Notes on designing a nanobody against the phosphocarrier protein HPr

The target is the phosphocarrier protein HPr from a Planctomycetaceae bacterium, numbered from the first residue shown: MTAATQELPQGPGPLTARRRVVFTRASGLHLRPADQLVRRAAAFQADIWLEGPGGRASGKSLLDLMVLAAACGTMLEIEARGPDAEEAVAALAALIGTGFEASEEGGHYAR
The binder is a nanobody, also numbered straight along its chain rather than by an antibody scheme, and it starts as: EVQLVESGGGVVQPGGSLRLSCVASRINYRLYEMAWYRQTPGNQRDWLATIFEGDFKVYADSVKGRFTVSRDNAKNTVYLQMNSLRPEDTALYYCRDKREGYWGQGTLVTVSS

Here is the predicted structure of the unmutated complex.
């Protein structure tokens, strides 16, 4: 047990949160959706990981996520540890579950 | 220099609805990434919902389907629509600017039969 950060939550918010989500993007987890994931994950203090059949990747590492290479239909488990862990897993699960449609306007590269 | 002000709290019967508002004290201050929280008498402070730039929205499981966060840029206001309220929703509700970390002072919601 390490008291590395004293930005203590005001309530019983868990130090760890987990959420399962099905990856729904037909073209898979390539550079653009991986970048969207990293940018969303960077907004949180929590450490974030995604786990699939092929391994475990840091949610804040573009390279890790591209190596994970999730295909459409893959079940992923999102794990976060930190003061905002619950919000982090909710945000990433929603992004993955919507197929990354909601995060950028324009849609020029939606293939 | 920016203050966030919540309003719309009150007493409501179970099953009722309330809409909370959050505004910034400065009219040119944009509410890009905003979140709602509540604190219960048991000193529990729970995240409820976040609205991101581009209107991407996320919700805590405990309120998904009942609460809706939204933004009206013309009024520089963020809302929390709360439906199907239960006694366990009784709490002090406040908004937070996720980018700058500002908090509001809260608005009390009491759900009581």
């Amino acid at each position: 047990m390490t008291a590395a950060t004293q930005e203590l939550p005001q309530g019983p918010g868990p130090l760890t949160a987990r959420r399962r989500v099905v990856f729904t993007r037909a073209s898979g987890l390539h550079l653009r959706p991986a970048d969207q994931l990293v940018r969303r994950a960077a907004a949180f203090q929590a450490d974030i990981w995604l786990e699939g059949p092929g391994g475990r990747a840091s949610g804040k590492s573009l390279l890790d996520l591209m190596v994970l290479a999730a295909a459409c239909g893959t079940m992923l488990e999102i794990e976060a540890r930190g003061p905002d862990a619950e919000e982090a897993v909710a945000a990433l699960a929603a992004l993955i579950g919507t197929g990354f449609e909601a995060s950028e306007e324009g849609g020029h590269y939606a293939r | 220099e920016v203050q966030l002000v919540e309003s719309g709290g009150g007493v409501v019967q179970p099953g009722g609805s309330l809409r909370l508002s959050c505004v910034a004290s400065r009219i040119n201050y944009r509410l890009y990434e905003m979140a709602w929280y509540r604190q219960t008498p048991g000193n529990q402070r729970d995240w409820l919902a976040t609205i991101f730039e581009g209107d991407f929205k996320v919700y805590a499981d405990s309120v998904k389907g009942r609460f809706t966060v939204s933004r009206d840029n013309a009024k520089n206001t963020v809302y929390l629509q709360m439906n199907s309220l239960r006694p366990e929703d009784t709490a002090l509700y406040y908004c937070r600017d996720k980018r700058e970390g500002y908090w509001g002072q809260g608005t009390l919601v009491t759900v009581s039969s």
Everything said here about structure and binding is a plausible guess computed by a structure prediction model; nothing has been measured.

The first mutant carries three replacements, F56G, Y59V and K98A. In the starting design, F56 in CDR2 packs against the target's R40, A94, L95 and A102. Y59, also in CDR2, only grazes the target's A90, and K98 in CDR3 forms a salt bridge with the target's E87. By the model's reckoning, the triple mutant is a much weaker binder than the working design, which stays as it was. The model finds no placement it trusts, so new contacts can't be read. The likely reason is that an aromatic ring and a positive charge both disappear, though the trial can't divide the blame.

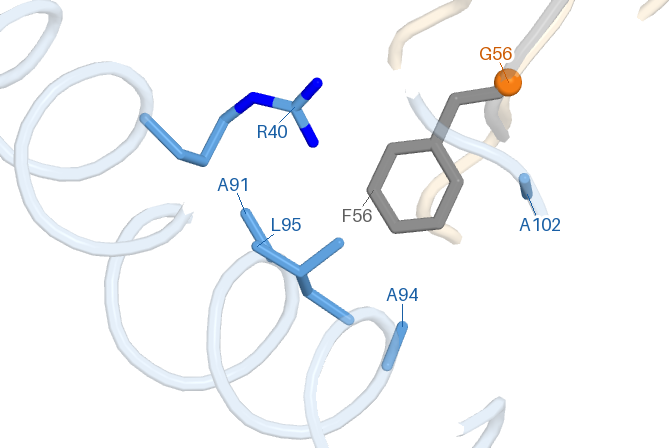
F56G, with the old side chain in gray, the new one in orange and the target's R40, A91, A94, L95 and A102 in blue; the variant is laid onto the earlier design's pose. In every panel, a dashed line is a polar contact in that particular model; a bond that most other predictions lack is treated as absent in the text.

The next mutant has one replacement, F52R. F52 sits in CDR2, where its ring packs on the target's R40 and A91, both in helices. The F52R mutant is likely to bind the target less avidly than the working design, so F52 is kept. Again the predicted placement is too uncertain to show what R52 touches. A plausible reason is charge: arginine brings a positive group to a spot that already holds the target's positive R40 and a nonpolar alanine.

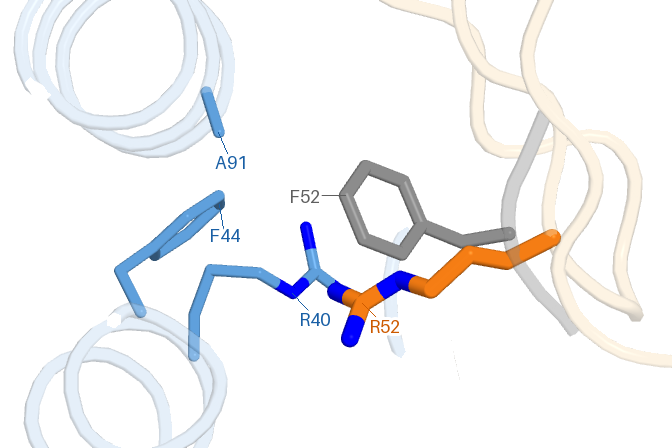
F52R beside the target's R40, F44 and A91, with the variant laid onto the earlier design's pose.

Now take F52M, F56L and K98G together. The two phenylalanines provide the CDR2 packing just described, F52 on the target's R40 and A91, F56 on its R40, A94, L95 and A102. K98 pairs with the target's E87. The way I see it, this combination is a heavy predicted loss for binding, and the working design is unchanged. No reliable pose emerges. Methionine and leucine are still greasy, but neither has an aromatic ring, and glycine has no charge to offer E87. Any of these could matter, and the trial doesn't separate them.

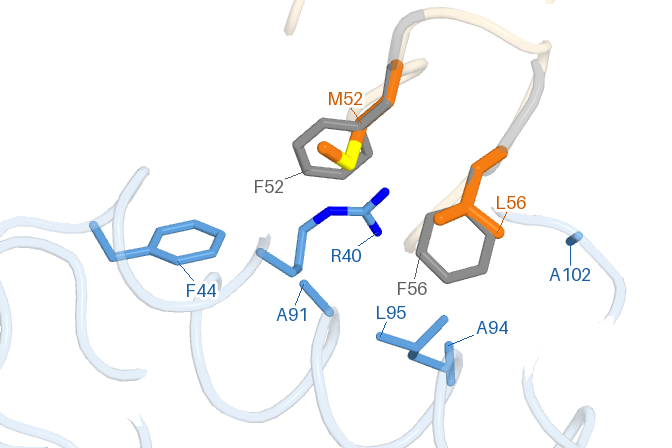
F52M and F56L near the target's R40, F44, A91, A94, L95 and A102, with the variant laid onto the earlier design's pose.

Another triple mutant combines G54K, F56D and K98N. G54 in CDR2 just brushes the target's A102, while F56 and K98 make the packing and the salt bridge we have already met. The consequence for predicted complex formation is a large loss, and none of the three is carried forward. The model can't place this variant with confidence either. One likely contributor is F56D, which puts a charged, polar group where a ring was resting on the target's alanines and leucine.

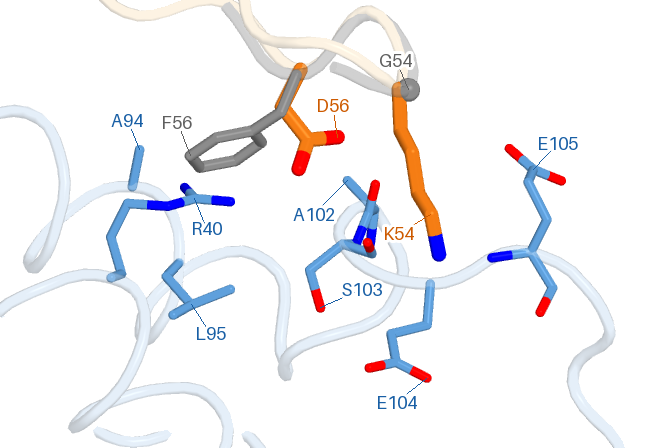
F56D and G54K near the target's R40, A94, L95, A102, S103, E104 and E105, with the variant laid onto the earlier design's pose.

K98N now comes alone, which makes it more informative. The residue being replaced is the CDR3 lysine whose one listed contact is the salt bridge to the target's E87. The K98N mutation severely compromises predicted affinity for the target, and K98 stays. The pose is too doubtful to list contacts for N98. Asparagine is polar but uncharged, so it can't form a salt bridge with E87, and that is probably the heart of the problem.

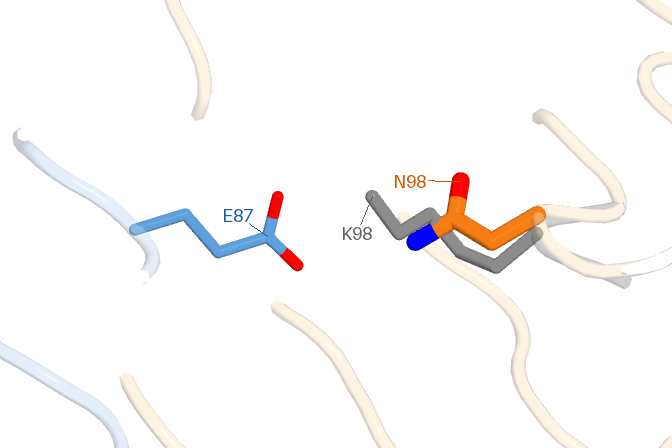
K98N beside the target's E87, with the variant laid onto the earlier design's pose.

The next replacement is F56Y, again alone. F56 packs on the target's R40, A94, L95 and A102. For the F56Y mutant, we'd expect binding to be stronger than the working design's, so Y56 is carried forward. The pose shifts: Y56 now packs on the target's A94 and T98, Y37 of the binder gains packing on E87, F52 reaches A94, and the backbone of D61 hydrogen-bonds to E86. The T50 hydrogen bond to E87 and the D61 salt bridge to R19 are lost. Tyrosine keeps the ring and adds a polar hydroxyl, which may suit a site that includes a threonine.

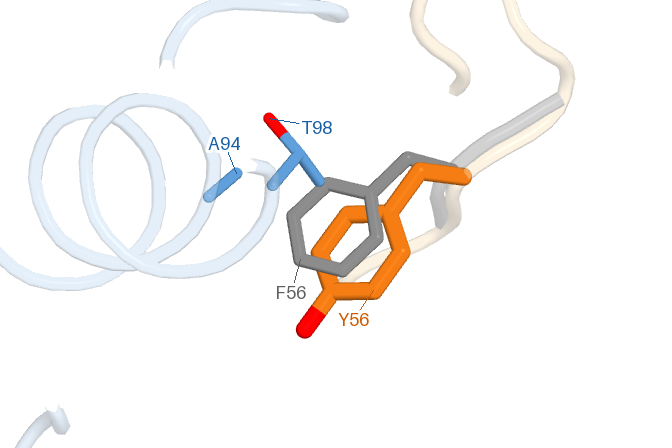
F56Y beside the target's A94 and T98, with the old binder laid onto the new pose.

From this new working design, the next mutant makes three replacements: Y32K, E33W and Y56W. In CDR1, Y32 hardly reaches the target's R111, while E33 forms a salt bridge with its R40. Y56 packs on the target's A94 and T98. By the model's reckoning, the triple mutant is a stronger binder than the working design, and all three changes are carried forward. K32 has no steady contact, W33 packs on the target's R40, A43 and F44, and W56 packs on T98 and E101. The broad aromatic surface of W33 may more than repay the lost salt bridge, but the gain belongs to the set.

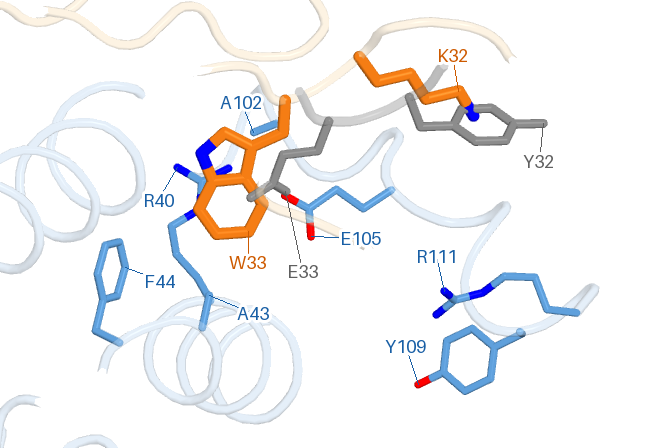
E33W and Y32K near the target's R40, A43, F44, A102, E105, Y109 and R111.

Next come F52P, W56R and K98H. In the current pose F52 packs on the target's R40, A91 and A94, W56 on T98 and E101, and K98 both packs on F44 and bridges to E87. The triple mutant is likely to bind the target far less avidly than the working design, which is retained. No dependable pose is available. Two aromatic side chains vanish at once, a probable cause, but K98H changes the partner of E87 too, so no single replacement can be charged with the loss.

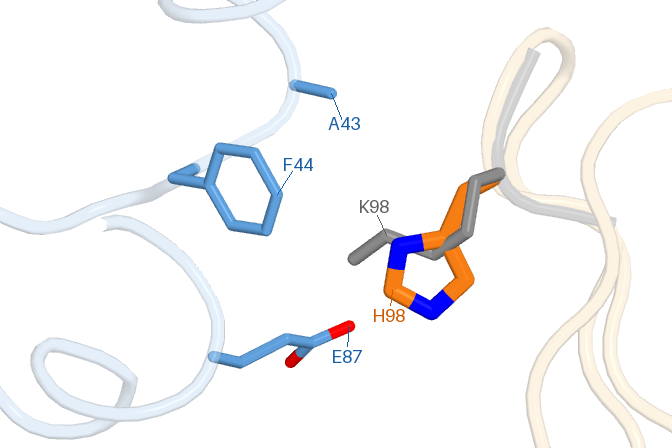
K98H near the target's A43, F44 and E87, with the variant laid onto the earlier design's pose.

The following mutant trims three side chains: W33F, F52L and W56F. W33 packs on the target's R40, A43 and F44; F52 and W56 make the contacts listed a moment ago. The way I see it, this set is a large predicted loss for binding, and it is dropped. The pose is different. F33 keeps A43 and F44 but not R40, L52 has only slight contact with R40, A43 and F44, and F56 settles on R40, A91, A94 and L95. The likely reason is less aromatic surface overall, with the share of each change unknown.

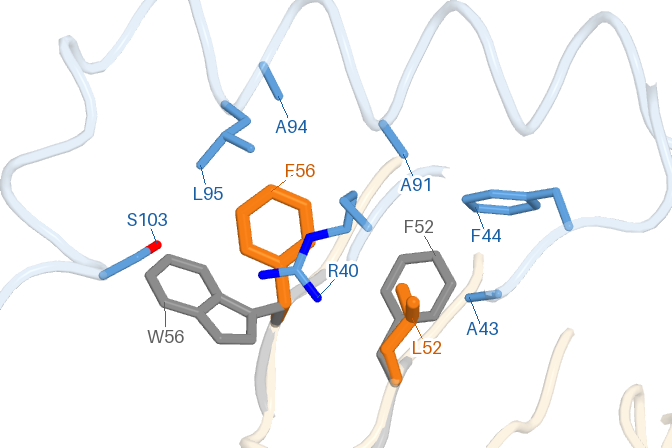
W56F and F52L near the target's R40, A43, F44, A91, A94, L95 and S103, with the old binder laid onto the new pose.

Now consider D55N in CDR2 with R99M and E100R in CDR3. None of the three old residues holds a steady contact with the target. The consequence for predicted complex formation is a gain, and all three are carried forward. The new residues make no steady contacts either. Instead the pose shifts, so that F52 gives up the target's R40 and gains A102, while E53 of the binder forms a salt bridge with R40 and packs on S103. Why these replacements bring that about, the contacts don't say.

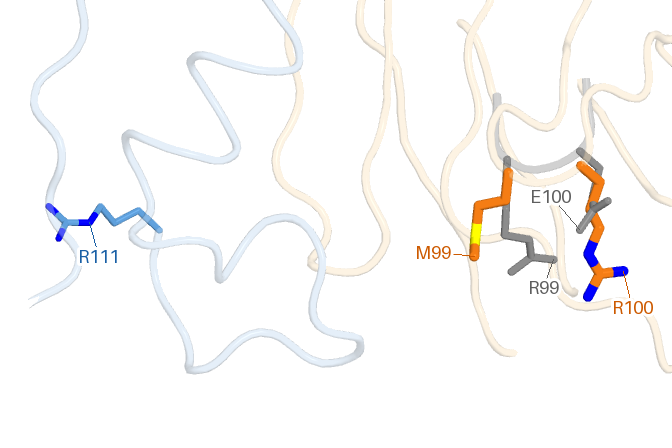
R99M and E100R near the target's R111.

F52V is tested by itself. F52 now packs on the target's A91, A94 and A102. The F52V mutation badly compromises predicted affinity for the target, and F52 remains. The model offers no trustworthy placement for V52. Valine is nonpolar, like phenylalanine, but it is smaller and has no ring, so it probably can't cover the same alanine-lined surface.

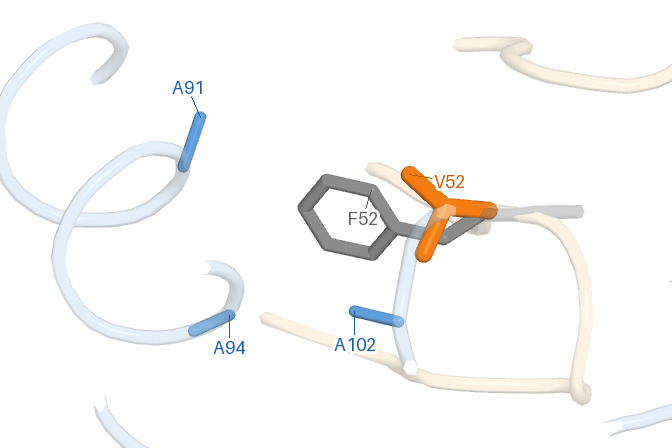
F52V beside the target's A91, A94 and A102, with the variant laid onto the earlier design's pose.

The next single replacement is K57T, in CDR2, at a lysine with no steady contact to the target. For the K57T mutant, we'd expect binding to be stronger than the working design's, and T57 is carried forward. T57 touches nothing steadily either. What changes is nearby: after a shift in pose, F52 also packs on the target's L95, and the backbones of E53 and the target's A102 hydrogen-bond to each other. The effect looks indirect, and its cause can't be read from the contacts.

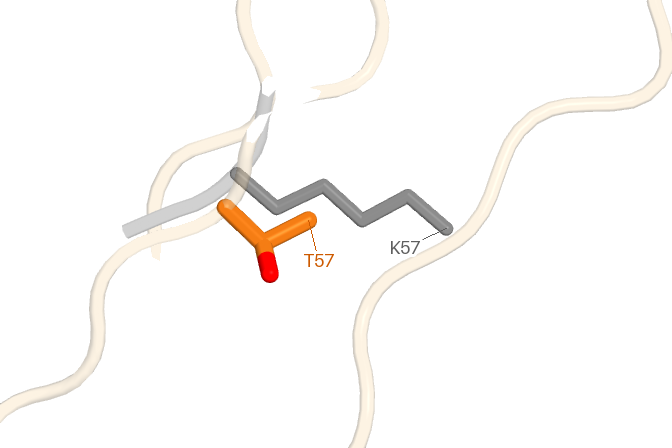
K57T, where no target residue lies close enough to be drawn.

K32R exchanges one positive side chain for another. In the current pose K32, in CDR1, forms a salt bridge with the target's E105. By the model's reckoning, the K32R mutant is a weaker binder than the working design, so K32 stays. R32 keeps the bridge to E105, yet contacts elsewhere fall away: F52 from the target's L95, E53 from E105, and W56 from E101. Charge alone therefore doesn't account for the result; arginine's different size and shape may disturb the neighbors.

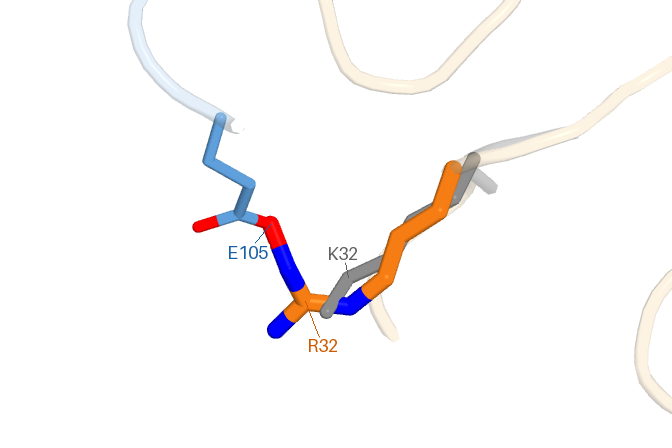
K32R beside the target's E105.

The next mutant combines G54N, V58H and M99D. G54 shares a backbone-to-backbone hydrogen bond with the target's A102, V58 in CDR2 packs on A90, and M99 in CDR3 barely meets R40. The triple mutant is likely to bind the target far less avidly than the working design, and it is set aside. The predicted pose is unreliable. One candidate reason is V58H, which puts a more polar side chain against an alanine, but the three effects can't be told apart.

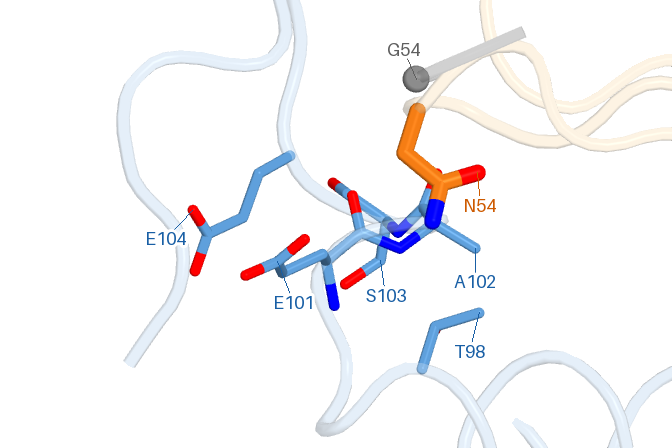
G54N near the target's T98, E101, A102, S103 and E104, with the variant laid onto the earlier design's pose.

Here the replacements are R30Y, F52L and K98R. R30 in CDR1 has no steady contact. F52 packs on the target's A91, A94, L95 and A102, and K98 packs on F44 and bridges to E87. The way I see it, this set is a large predicted loss for binding, and the working design stands. Y30 finds no steady contact, and L52 keeps only A102. R98 does well on paper: it packs on F44, forms salt bridges with D84 and E87, and hydrogen-bonds to the backbone of A43. W56 loses E101. The shrunken contact at 52 is the likeliest culprit, though not a proven one.

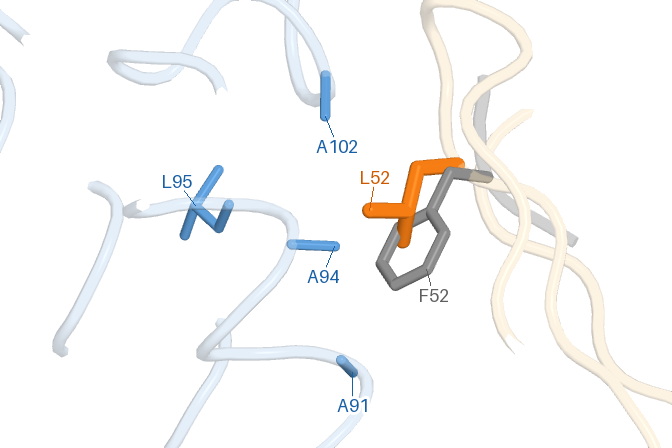
F52L near the target's A91, A94, L95 and A102.

E53D keeps the negative charge and shortens the side chain. E53, in CDR2, forms a salt bridge with the target's R40, shares a backbone hydrogen bond with A102, and packs on S103 and E105. The consequence for predicted complex formation is a large loss, so E53 stays. D53 merely skims the target's H108. The pose shifts, F52 trades L95 and A102 for R40, and G54 loses its backbone hydrogen bond to A102. Aspartate is probably too short to hold the glutamate's place.

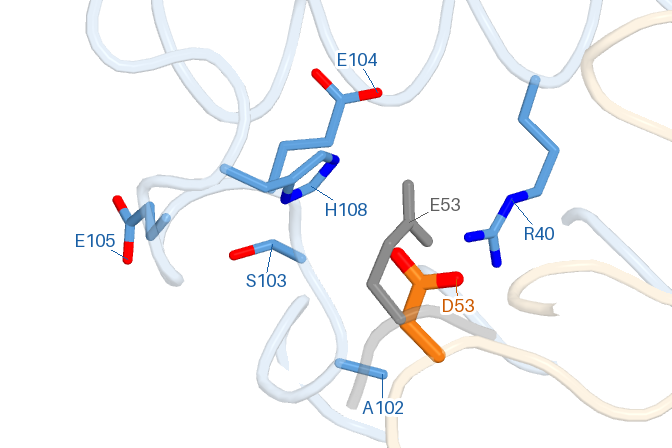
E53D near the target's R40, A102, S103, E104, E105 and H108.

Another mutant brings E53R, W56F and V58I together. E53 has the contacts just described, W56 packs on the target's T98, E101 and A102, and V58 on A90. The triple mutation severely compromises predicted affinity for the target, and nothing is carried forward. R53 scarcely touches E104. F56 packs on A94, T98 and A102, I58 on A90 and A91, and F52 keeps A91 but swaps A94, L95 and A102 for R40. Reversing the charge at 53 removes the partner of the target's R40, a likely reason, though the other two changes may contribute.

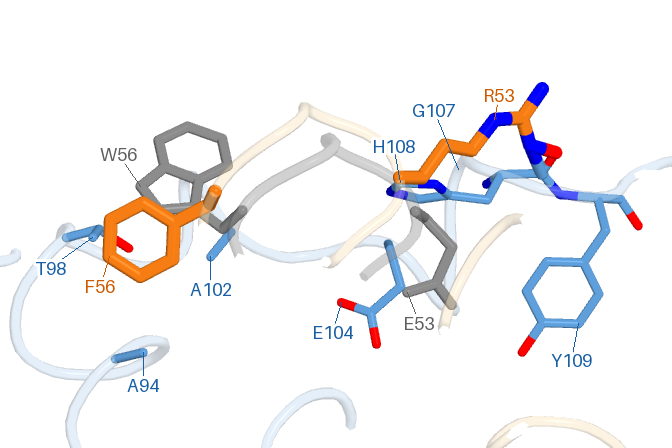
E53R and W56F near the target's A94, T98, A102, E104, G107, H108 and Y109.

The best design overall is therefore the one that took up K57T, and it is predicted to bind far better than the start. It differs by Y32K, E33W, D55N, F56W, K57T, R99M and E100R: EVQLVESGGGVVQPGGSLRLSCVASRINYRLKWMAWYRQTPGNQRDWLATIFEGNWTVYADSVKGRFTVSRDNAKNTVYLQMNSLRPEDTALYYCRDKMRGYWGQGTLVTVSS

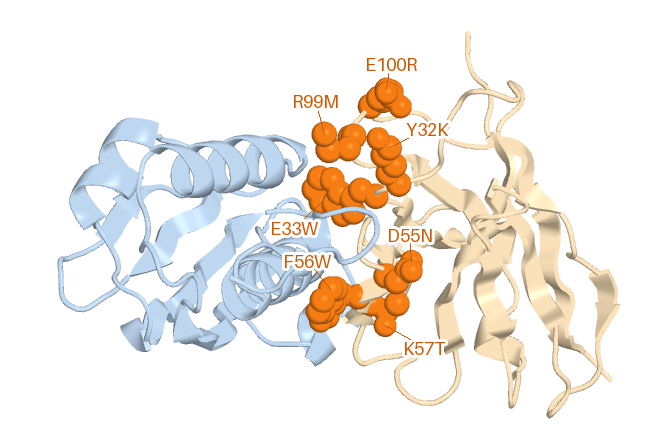
The whole final complex, with the target in pale blue, the binder in pale orange and the side chains that differ from the start as orange spheres.

What does this target want from a binder? The predictions favor an aromatic CDR2 surface against the helical patch around A91, A94, L95, T98 and A102. Position 52 should stay phenylalanine: arginine and valine each lose on their own, and every set containing methionine, proline or leucine loses too. Position 56 also favors a ring. Tyrosine beats phenylalanine in a direct comparison, and tryptophan arrives in a winning set, while glycine, leucine, aspartate and arginine appear only in losing ones. Tryptophan at 33 looks useful beside R40, A43 and F44, but it was never tested alone.

Charge has to be placed with care. Position 98 needs a positive side chain facing E87; asparagine alone is costly, and arginine remains unresolved because it came with F52L. Position 53 needs glutamate's negative charge and its length, opposite R40. At 32, lysine is favored over arginine near E105. Small G54 and nonpolar V58 are sensible to keep, although their replacements were only tried in company.

Avoid shrinking the aromatic residues, putting positive charge at 52 or 53, and removing it at 98. Finally, residues without steady contacts still deserve attention: K57T, and the set D55N, R99M and E100R, are predicted to help for reasons the contacts don't reveal.